Biochemist: The target is a BLUF domain-containing protein from Sphingobacteriaceae: MYNIIYISTSSQFFDDYTLASILEASRENNKQVNVTGILLYADGTFLQVLEGEKEDVEYIFNKIICDFRHSNIIELVKGPVKNRIFVEWAMGFASANADVLQEFEGYVNPAELRFISDESHTAAMILLQSFVQNNRMN

The starting nanobody, numbered sequentially, is: DVQLVESGGGLVQPGGSLRLSCAASESIQSSPPMAWYRQGPGEQRELVAVIINKDFKFYADSVKGRFTISRDNAKNMVYLLMSNLRPEDTAVYYCNRSRRGPWGQGTQVTVSS

In silico complex, binder last:
């Protein structure tokens, strides 16, 4: 099992409609190669955790590097891990419409992110919770 | 093109300290993420530290608790304060806005007795 955690800068402002489109397309693509994790978006910054077999995670990440919707990609963590944190690929962003968005498969309300795992000491959970807190998504 | 120039490296004894500086040719007042990388002899370039904003910083496990990244947006500067240096910290240190480059010439840090 392998993970990559990165941050990046969005190429433009993304509204809820566009973010929901990203969620739907990315979830299907990542499911086809057994890549799980979470993508967070706040105020022009993405943070993503990718989990899976090394070959599959690297395949998806190579596509992400070439995606014109973001730039300035910095890999924070890369390497083997014992276990997955995420059952499926999900996306989180703060929205006034969070109750409606809960009907979409794979949407995560960032305010509830710390309930995904009861262990907060993994690099992934530390980074995700820090991102949520620093961007006031909760 | 933003040009990034590293400085502040040198020869230091184990346990010593150095402060590296990174000067940007353009304003960084929009506060994009900035990072320090290092490359040891025959090794791949590795991430050392990232600063996203003053309250959100990331450090590689090998340097956590010993290194501090900071920035001064008014001066277009990023810093890496290195303390309690070890021989394994010997490398060329680079700053960058992303992994894609372009890379500067870096600044050599050598830790030896």
């Amino acid at each position: 099992m392998y993970n990559i955690i990165y941050i990046s800068t969005s190429s433009q402002f993304f509204d809820d409609y566009t973010l929901a489109s990203i969620l739907e397309a990315s979830r299907e693509n990542n499911k086809q190669v057994n890549v799980t994790g979470i993508l967070l978006y706040a105020d022009g910054t993405f943070l993503q955790v990718l989990e899976g077999e090394k070959e599959d995670v690297e395949y998806i990440f190579n596509k992400i590097i070439c995606d014109f919707r973001h730039s300035n990609i910095i890999e924070l963590v890369k390497g083997p891990v014992k276990n997955r944190i995420f059952v499926e690929w999900a996306m989180g962003f703060a929205s006034a419409n969070a109750d409606v968005l809960q009907e979409f498969e794979g949407y995560v309300n960032p305010a509830e992110l710390r309930f995904i795992s009861d262990e907060s000491h993994t690099a992934a959970m530390i980074l995700l919770q820090s991102f949520v807190q620093n961007n006031r998504m909760n | 093109d933003v040009q990034l120039v590293e400085s502040g490296g040198g020869l230091v004894q184990p346990g010593g300290s150095l402060r590296l500086s990174c000067a940007a040719s353009e304003s960084i007042q929009s506060s994009p993420p900035m990072a320090w990388y290092r490359q040891g002899p025959g090794e791949q370039r590795e991430l050392v530290a990232v600063i996203i904003n003053k309250d959100f910083k990331f450090y590689a496990d090998s340097v956590k608790g010993r290194f501090t990244i900071s920035r001064d947006n008014a001066k277009n500067m990023v810093y890496l304060l290195m303390s309690n240096l070890r021989p394994e910290d010997t490398a060329v240190y680079y700053c960058n806005r992303s992994r894609r480059g372009p890379w500067g010439q870096g600044t050599q840090v050598t830790v030896s007795s």

Structural biologist: All the structures and binding effects here are computed predictions, not laboratory measurements.

Biochemist: What does D55N + F56P do in the binder's CDR2?

Structural biologist: Binder F56 lies against the target's helical L127, S130, F131 and N134, while D55 grazes N134. By the model, this design is less likely to bind and has no reliable placement. Proline may remove useful surface or distort the loop.

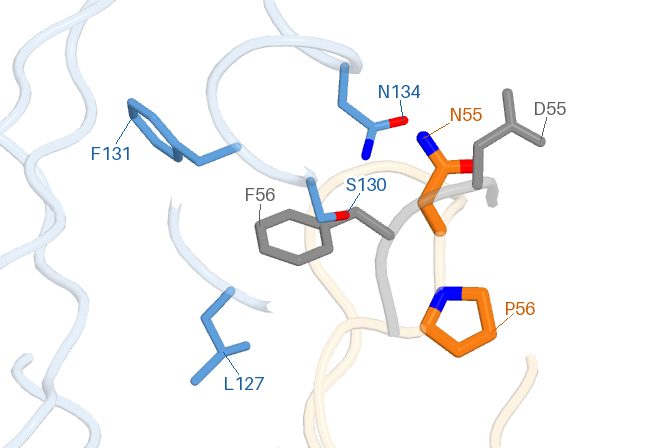
D55N + F56P overlaid on the parent's pose near L127, F131 and N134, with old side chains gray, new ones orange and target residues blue. Throughout, dashed lines are the polar contacts of just the one model drawn; the text counts only contacts that most of the models share.

Biochemist: And F58W + S98I?

Structural biologist: F58 rests on target L76, V77 and L127, and S98, in CDR3, on target N72. The model finds binding less likely and the position uncertain. Either larger side chain could crowd the interface.

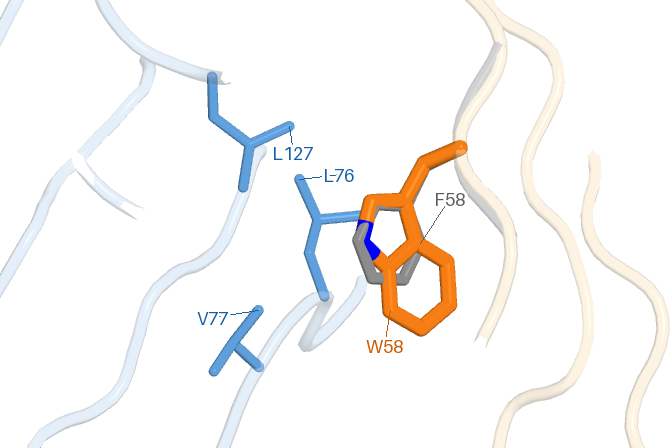
F58W overlaid on the parent's pose beside L76, V77 and L127.

Biochemist: What about F56Y + R99K?

Structural biologist: F56 covers that target helix, and R99 brushes target I73. Conservative as both mutations are, predicted binding is less likely. With no dependable pose, the cause is unclear.

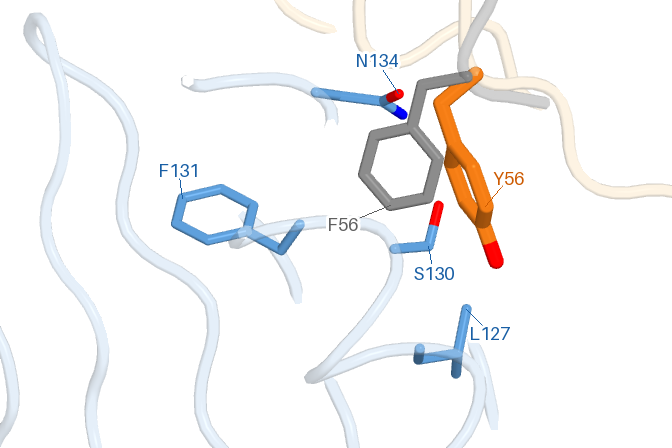
F56Y beside L127, S130, F131 and N134.

Biochemist: How does S98I + R99I fare?

Structural biologist: The original residues meet target N72 and, lightly, I73. This design is less likely to bind, by the model, which cannot settle its orientation. Adjacent branched, hydrophobic residues may suit this loop poorly.

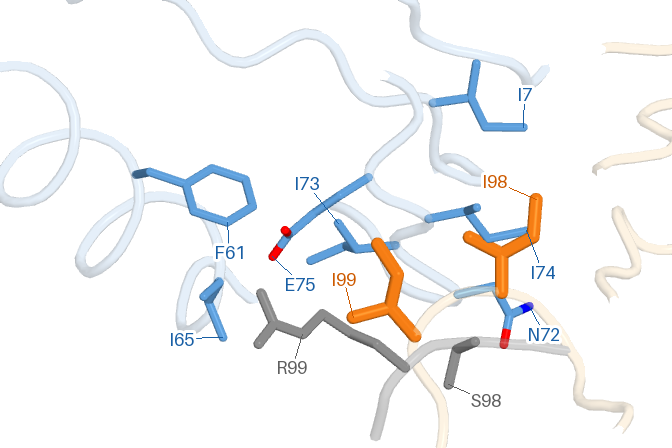
S98I + R99I overlaid on the parent's pose near N72, I73 and E75.

Biochemist: And S98Y + R99K?

Structural biologist: These replace the same neighbors of N72 and I73. Binding is again predicted to be less likely, with no clear docking. Bulk at 98 is a recurring suspect, though never isolated so far.

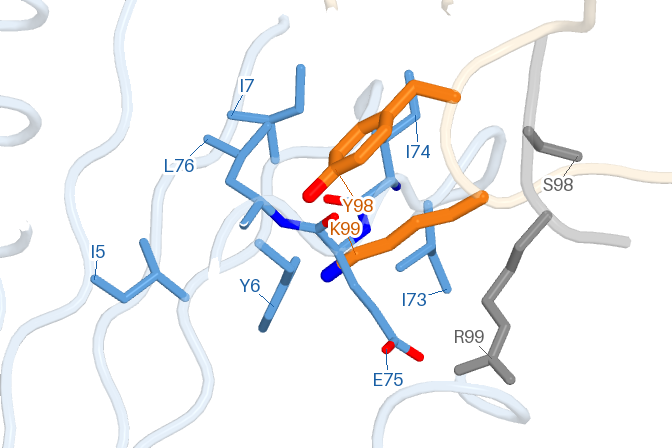
S98Y + R99K overlaid on the parent's pose near I73, I74 and E75.

Biochemist: What happens with K57T + R100F?

Structural biologist: K57, in CDR2, has no lasting target contact, while R100, in CDR3, leans on the target's helical I65. The model rates this design more likely to bind, so it becomes the parent sequence. F100 keeps that contact and T57 stays uninvolved. An aromatic ring plausibly suits isoleucine better than a charged side chain does, but either mutation could contribute.

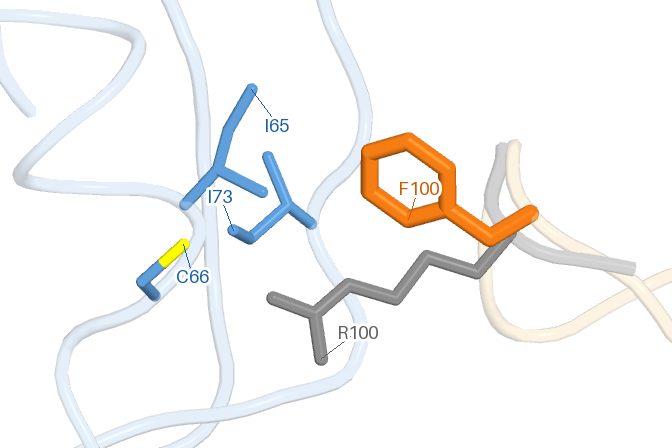
R100F beside I65, C66 and I73.

Biochemist: What about N53D + F56V?

Structural biologist: N53, in CDR2, skims target N135, and F56 spans the helix from L127 to N134. The design is far less likely to bind, by the model, and cannot be placed reliably. Valine may be too short, or the added charge unwelcome.

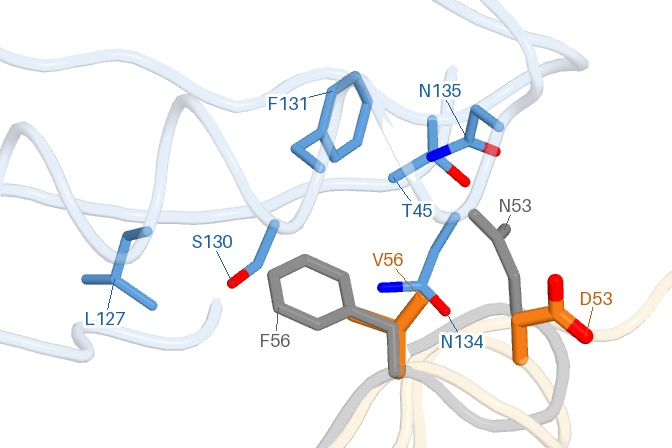
N53D + F56V overlaid on the parent's pose near L127, F131, N134 and N135.

Biochemist: And S98D alone?

Structural biologist: S98 sits against target N72. Predicted binding becomes more likely, making this the parent sequence. D98 still meets N72, and binder R99 no longer lies near the like-charged target K78. A compact acid may suit this polar spot and help position its neighbor.

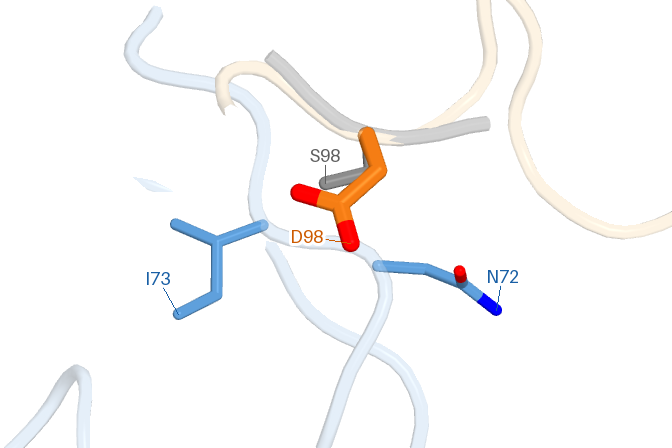
S98D beside N72 and I73.

Biochemist: What does M34L + R99V do?

Structural biologist: M34, in CDR1, grazes target I74. R99 now pairs backbones with target I73 and forms a salt bridge with target E75. The model makes this design less likely to bind. L34 still grazes I74 and V99 keeps the backbone bond, but the salt bridge disappears, a plausible cause. D98 gains a hydrogen bond to N72's backbone, while the F56–L127, F58–V77 and R97–N72 binder–target contacts are lost.

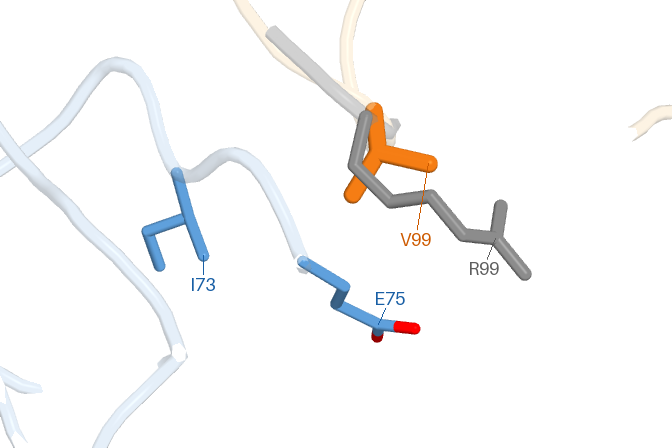
R99V beside I73 and E75.

Biochemist: How about P32R + F56M?

Structural biologist: P32, in CDR1, has no consistent partner, while F56 touches target L127, S130, F131 and N134. This design is more likely to bind, by the model, and becomes the parent sequence. R32 reaches target T9 and hydrogen-bonds to the backbone of target D43 and G44. M56 keeps the helix contacts except L127, and D98 bonds to N72's backbone. Arginine's reach may explain the gain, though flexible methionine could also help.

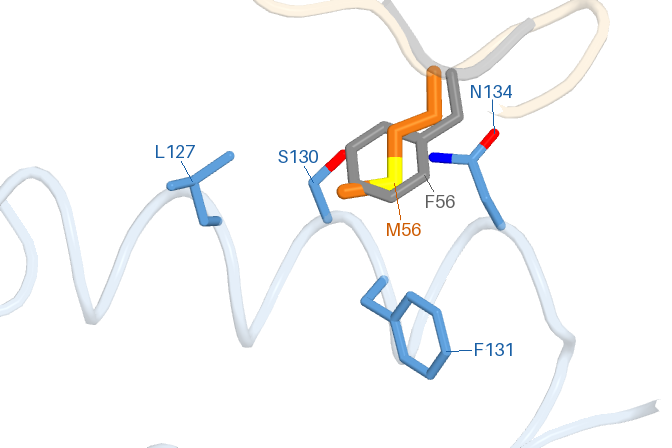
F56M beside L127, S130, F131 and N134.

Biochemist: And R97K + R99V?

Structural biologist: R97, in CDR3, contacts target N72, and R99 holds I73 and E75. The model finds binding far less likely and gives no trustworthy pose. Valine cannot bridge to E75, though lysine's share is unknown.

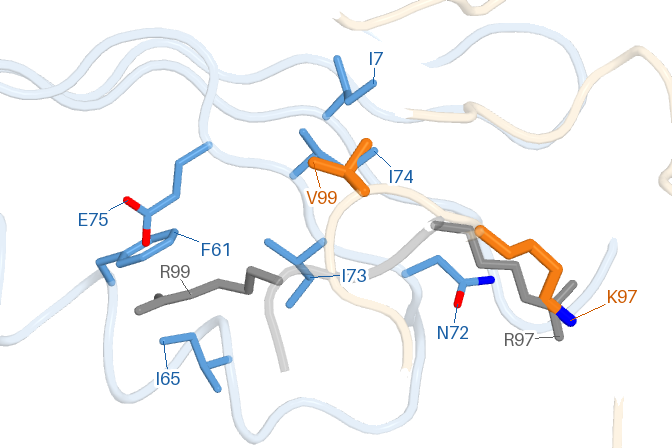
R97K + R99V overlaid on the parent's pose near N72, I73 and E75.

Biochemist: What about P33A + R99V?

Structural biologist: P33, in CDR1, rests on the target's strand residue I7, and R99 engages I73 and E75. Predicted binding is far less likely, with the placement unresolved. Every design carrying V99 has lost ground, suggesting that arginine matters.

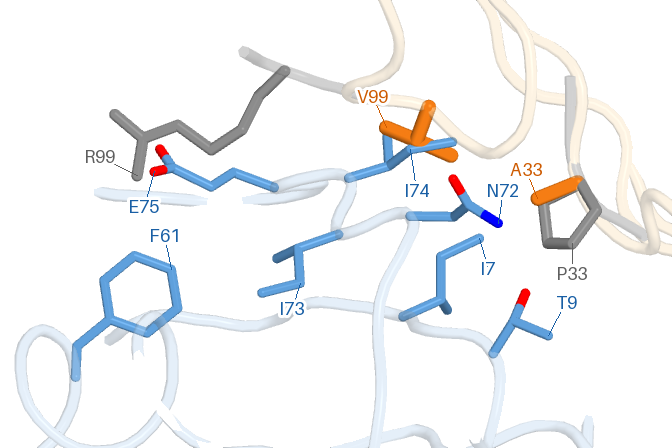
P33A + R99V overlaid on the parent's pose near I7, I73 and E75.

Biochemist: And D98Y by itself?

Structural biologist: D98 touches target N72 and hydrogen-bonds to its backbone. The design is far less likely to bind, by the model, and finds no stable position. Tyrosine is probably too bulky, consistent with the earlier isoleucine and tyrosine designs.

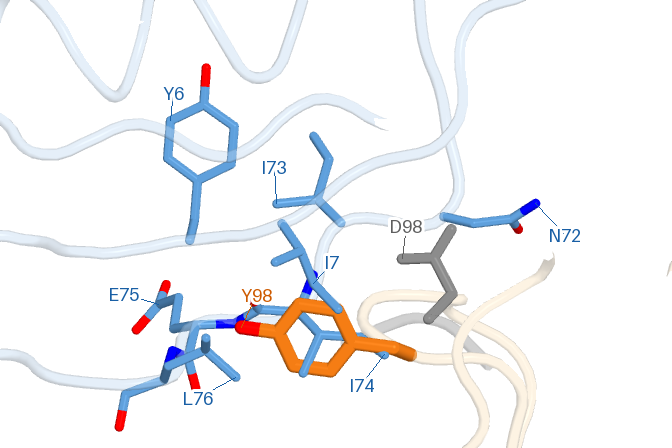
D98Y overlaid on the parent's pose near N72, I73 and I74.

Biochemist: What comes of M34L + D55R?

Structural biologist: M34 now has no regular contact, and D55 only brushes target N134. The model rates binding about as likely as before, so the parent sequence stays. L34 remains unengaged and R55 still brushes N134, suggesting both positions are peripheral.

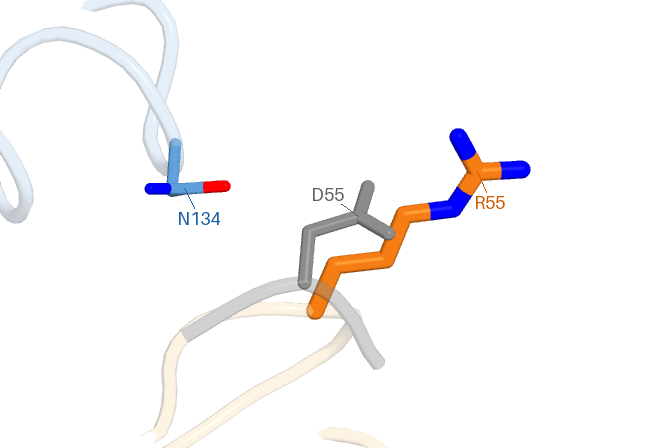
D55R beside N134.

Biochemist: And V50I?

Structural biologist: V50, in CDR2, nestles against the target's strand residues I74 and L76. Binding is predicted to be far less likely, with no convincing pose. The fit may be too tight for even one extra carbon.

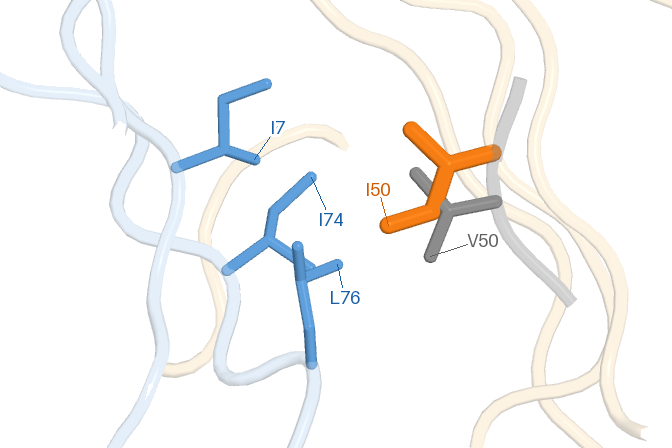
V50I near I7, I74 and L76.

Biochemist: What does P33A do alone?

Structural biologist: P33 lies on target I7. By the model, the design is less likely to bind. A33 only skims I7 and I74, although R32 gains a backbone hydrogen bond to target T9 and contact with T45. Proline probably fills the space better and steadies the loop. The drop is smaller than with R99V included, further implicating that mutation.

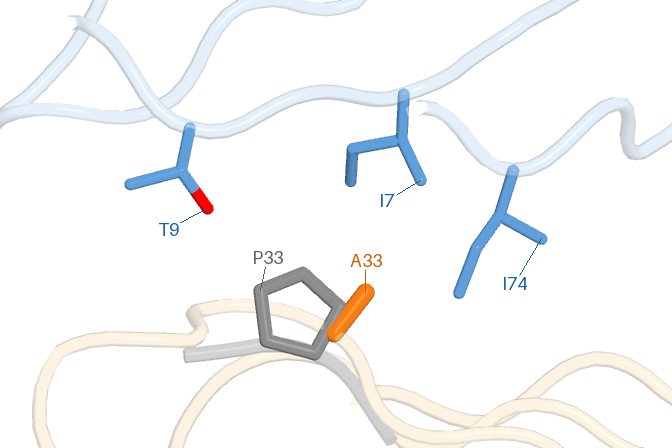
P33A near I7, T9 and I74.

Biochemist: And P33W?

Structural biologist: This replaces the same proline against I7. The model judges binding far less likely and cannot dock the design with certainty. Tryptophan presumably overfills a space that alanine underfills.

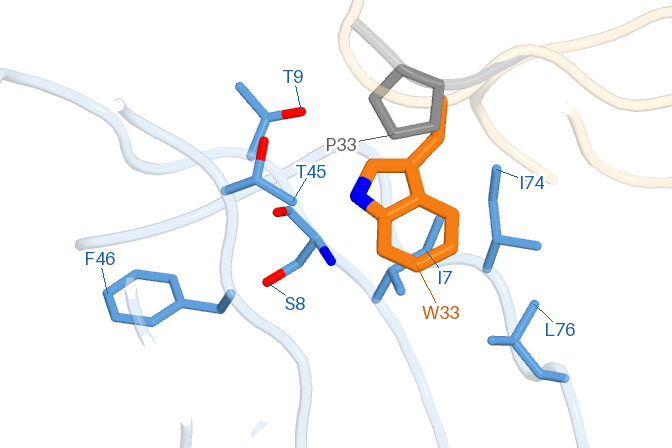
P33W overlaid on the parent's pose near I7, S8, T9 and I74.

Biochemist: What about S31I + R97K?

Structural biologist: S31, in CDR1, grazes target T45, and R97 contacts target N72. This design is more likely to bind, by the model, and becomes the parent sequence. I31 now rests on N72, while K97 lightly touches N72, I73 and I74. R32 gains a salt bridge with target D43 and a backbone hydrogen bond to T9, and P33 reaches target S8. M56 loses S130, and D98 loses its bond to N72's backbone. CDR1 may be better seated, but neither mutation can take sole credit.

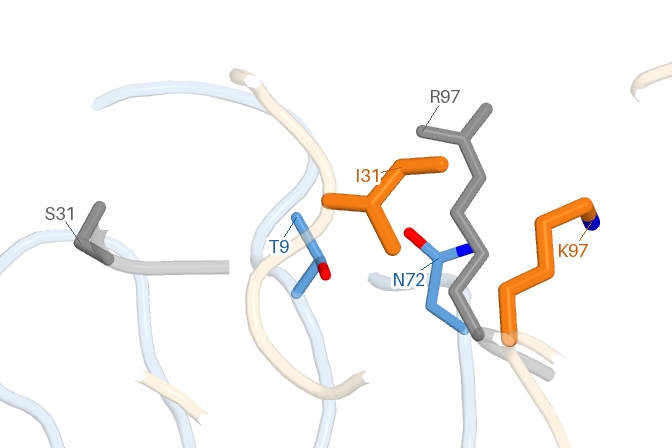
S31I + R97K near T9 and N72.

Biochemist: Which design is best overall?

Structural biologist: That one, carrying S31I + P32R + F56M + K57T + R97K + S98D + R100F. By the model, it is far more likely to bind than the starting nanobody, and its interface is confidently predicted.

Its sequence is: DVQLVESGGGLVQPGGSLRLSCAASESIQSIRPMAWYRQGPGEQRELVAVIINKDMTFYADSVKGRFTISRDNAKNMVYLLMSNLRPEDTAVYYCNKDRFGPWGQGTQVTVSS

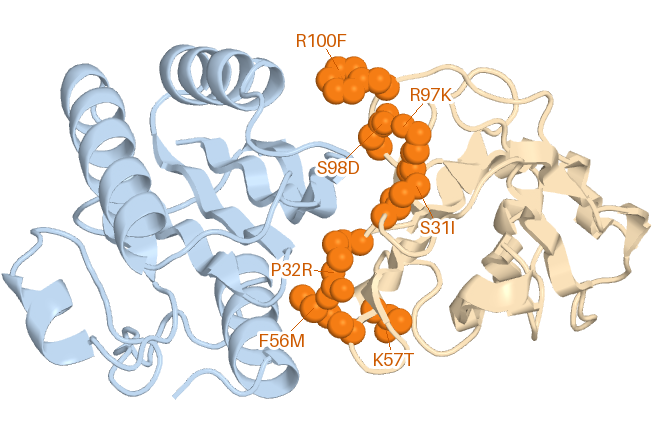
The final complex, with the target pale blue, the binder pale orange and side chains that differ from the start as orange spheres.

Biochemist: So what does this target want from a binder?

Structural biologist: The predictions favor a snug hydrophobic center, with binder P33 and I52 on target I7, framework L47 and V50 on I74 and L76, and F58 on L76, V77 and L127. Around it, they favor nonpolar M56 against target F131, F100 against I65 and I31 against N72, though each arrived with another mutation.

At the polar edges, they favor arginine at binder position 32 for target D43 and T9, a compact aspartate at 98 beside N72, and arginine at 99, pairing backbones with I73 and bridging to E75 even with K78 nearby again. They disfavor enlarging V50, making P33 smaller or much larger, and adding bulk at 98. Less certainly, since those mutations came in pairs, they disfavor replacing R99 and putting proline, valine or tyrosine at 56.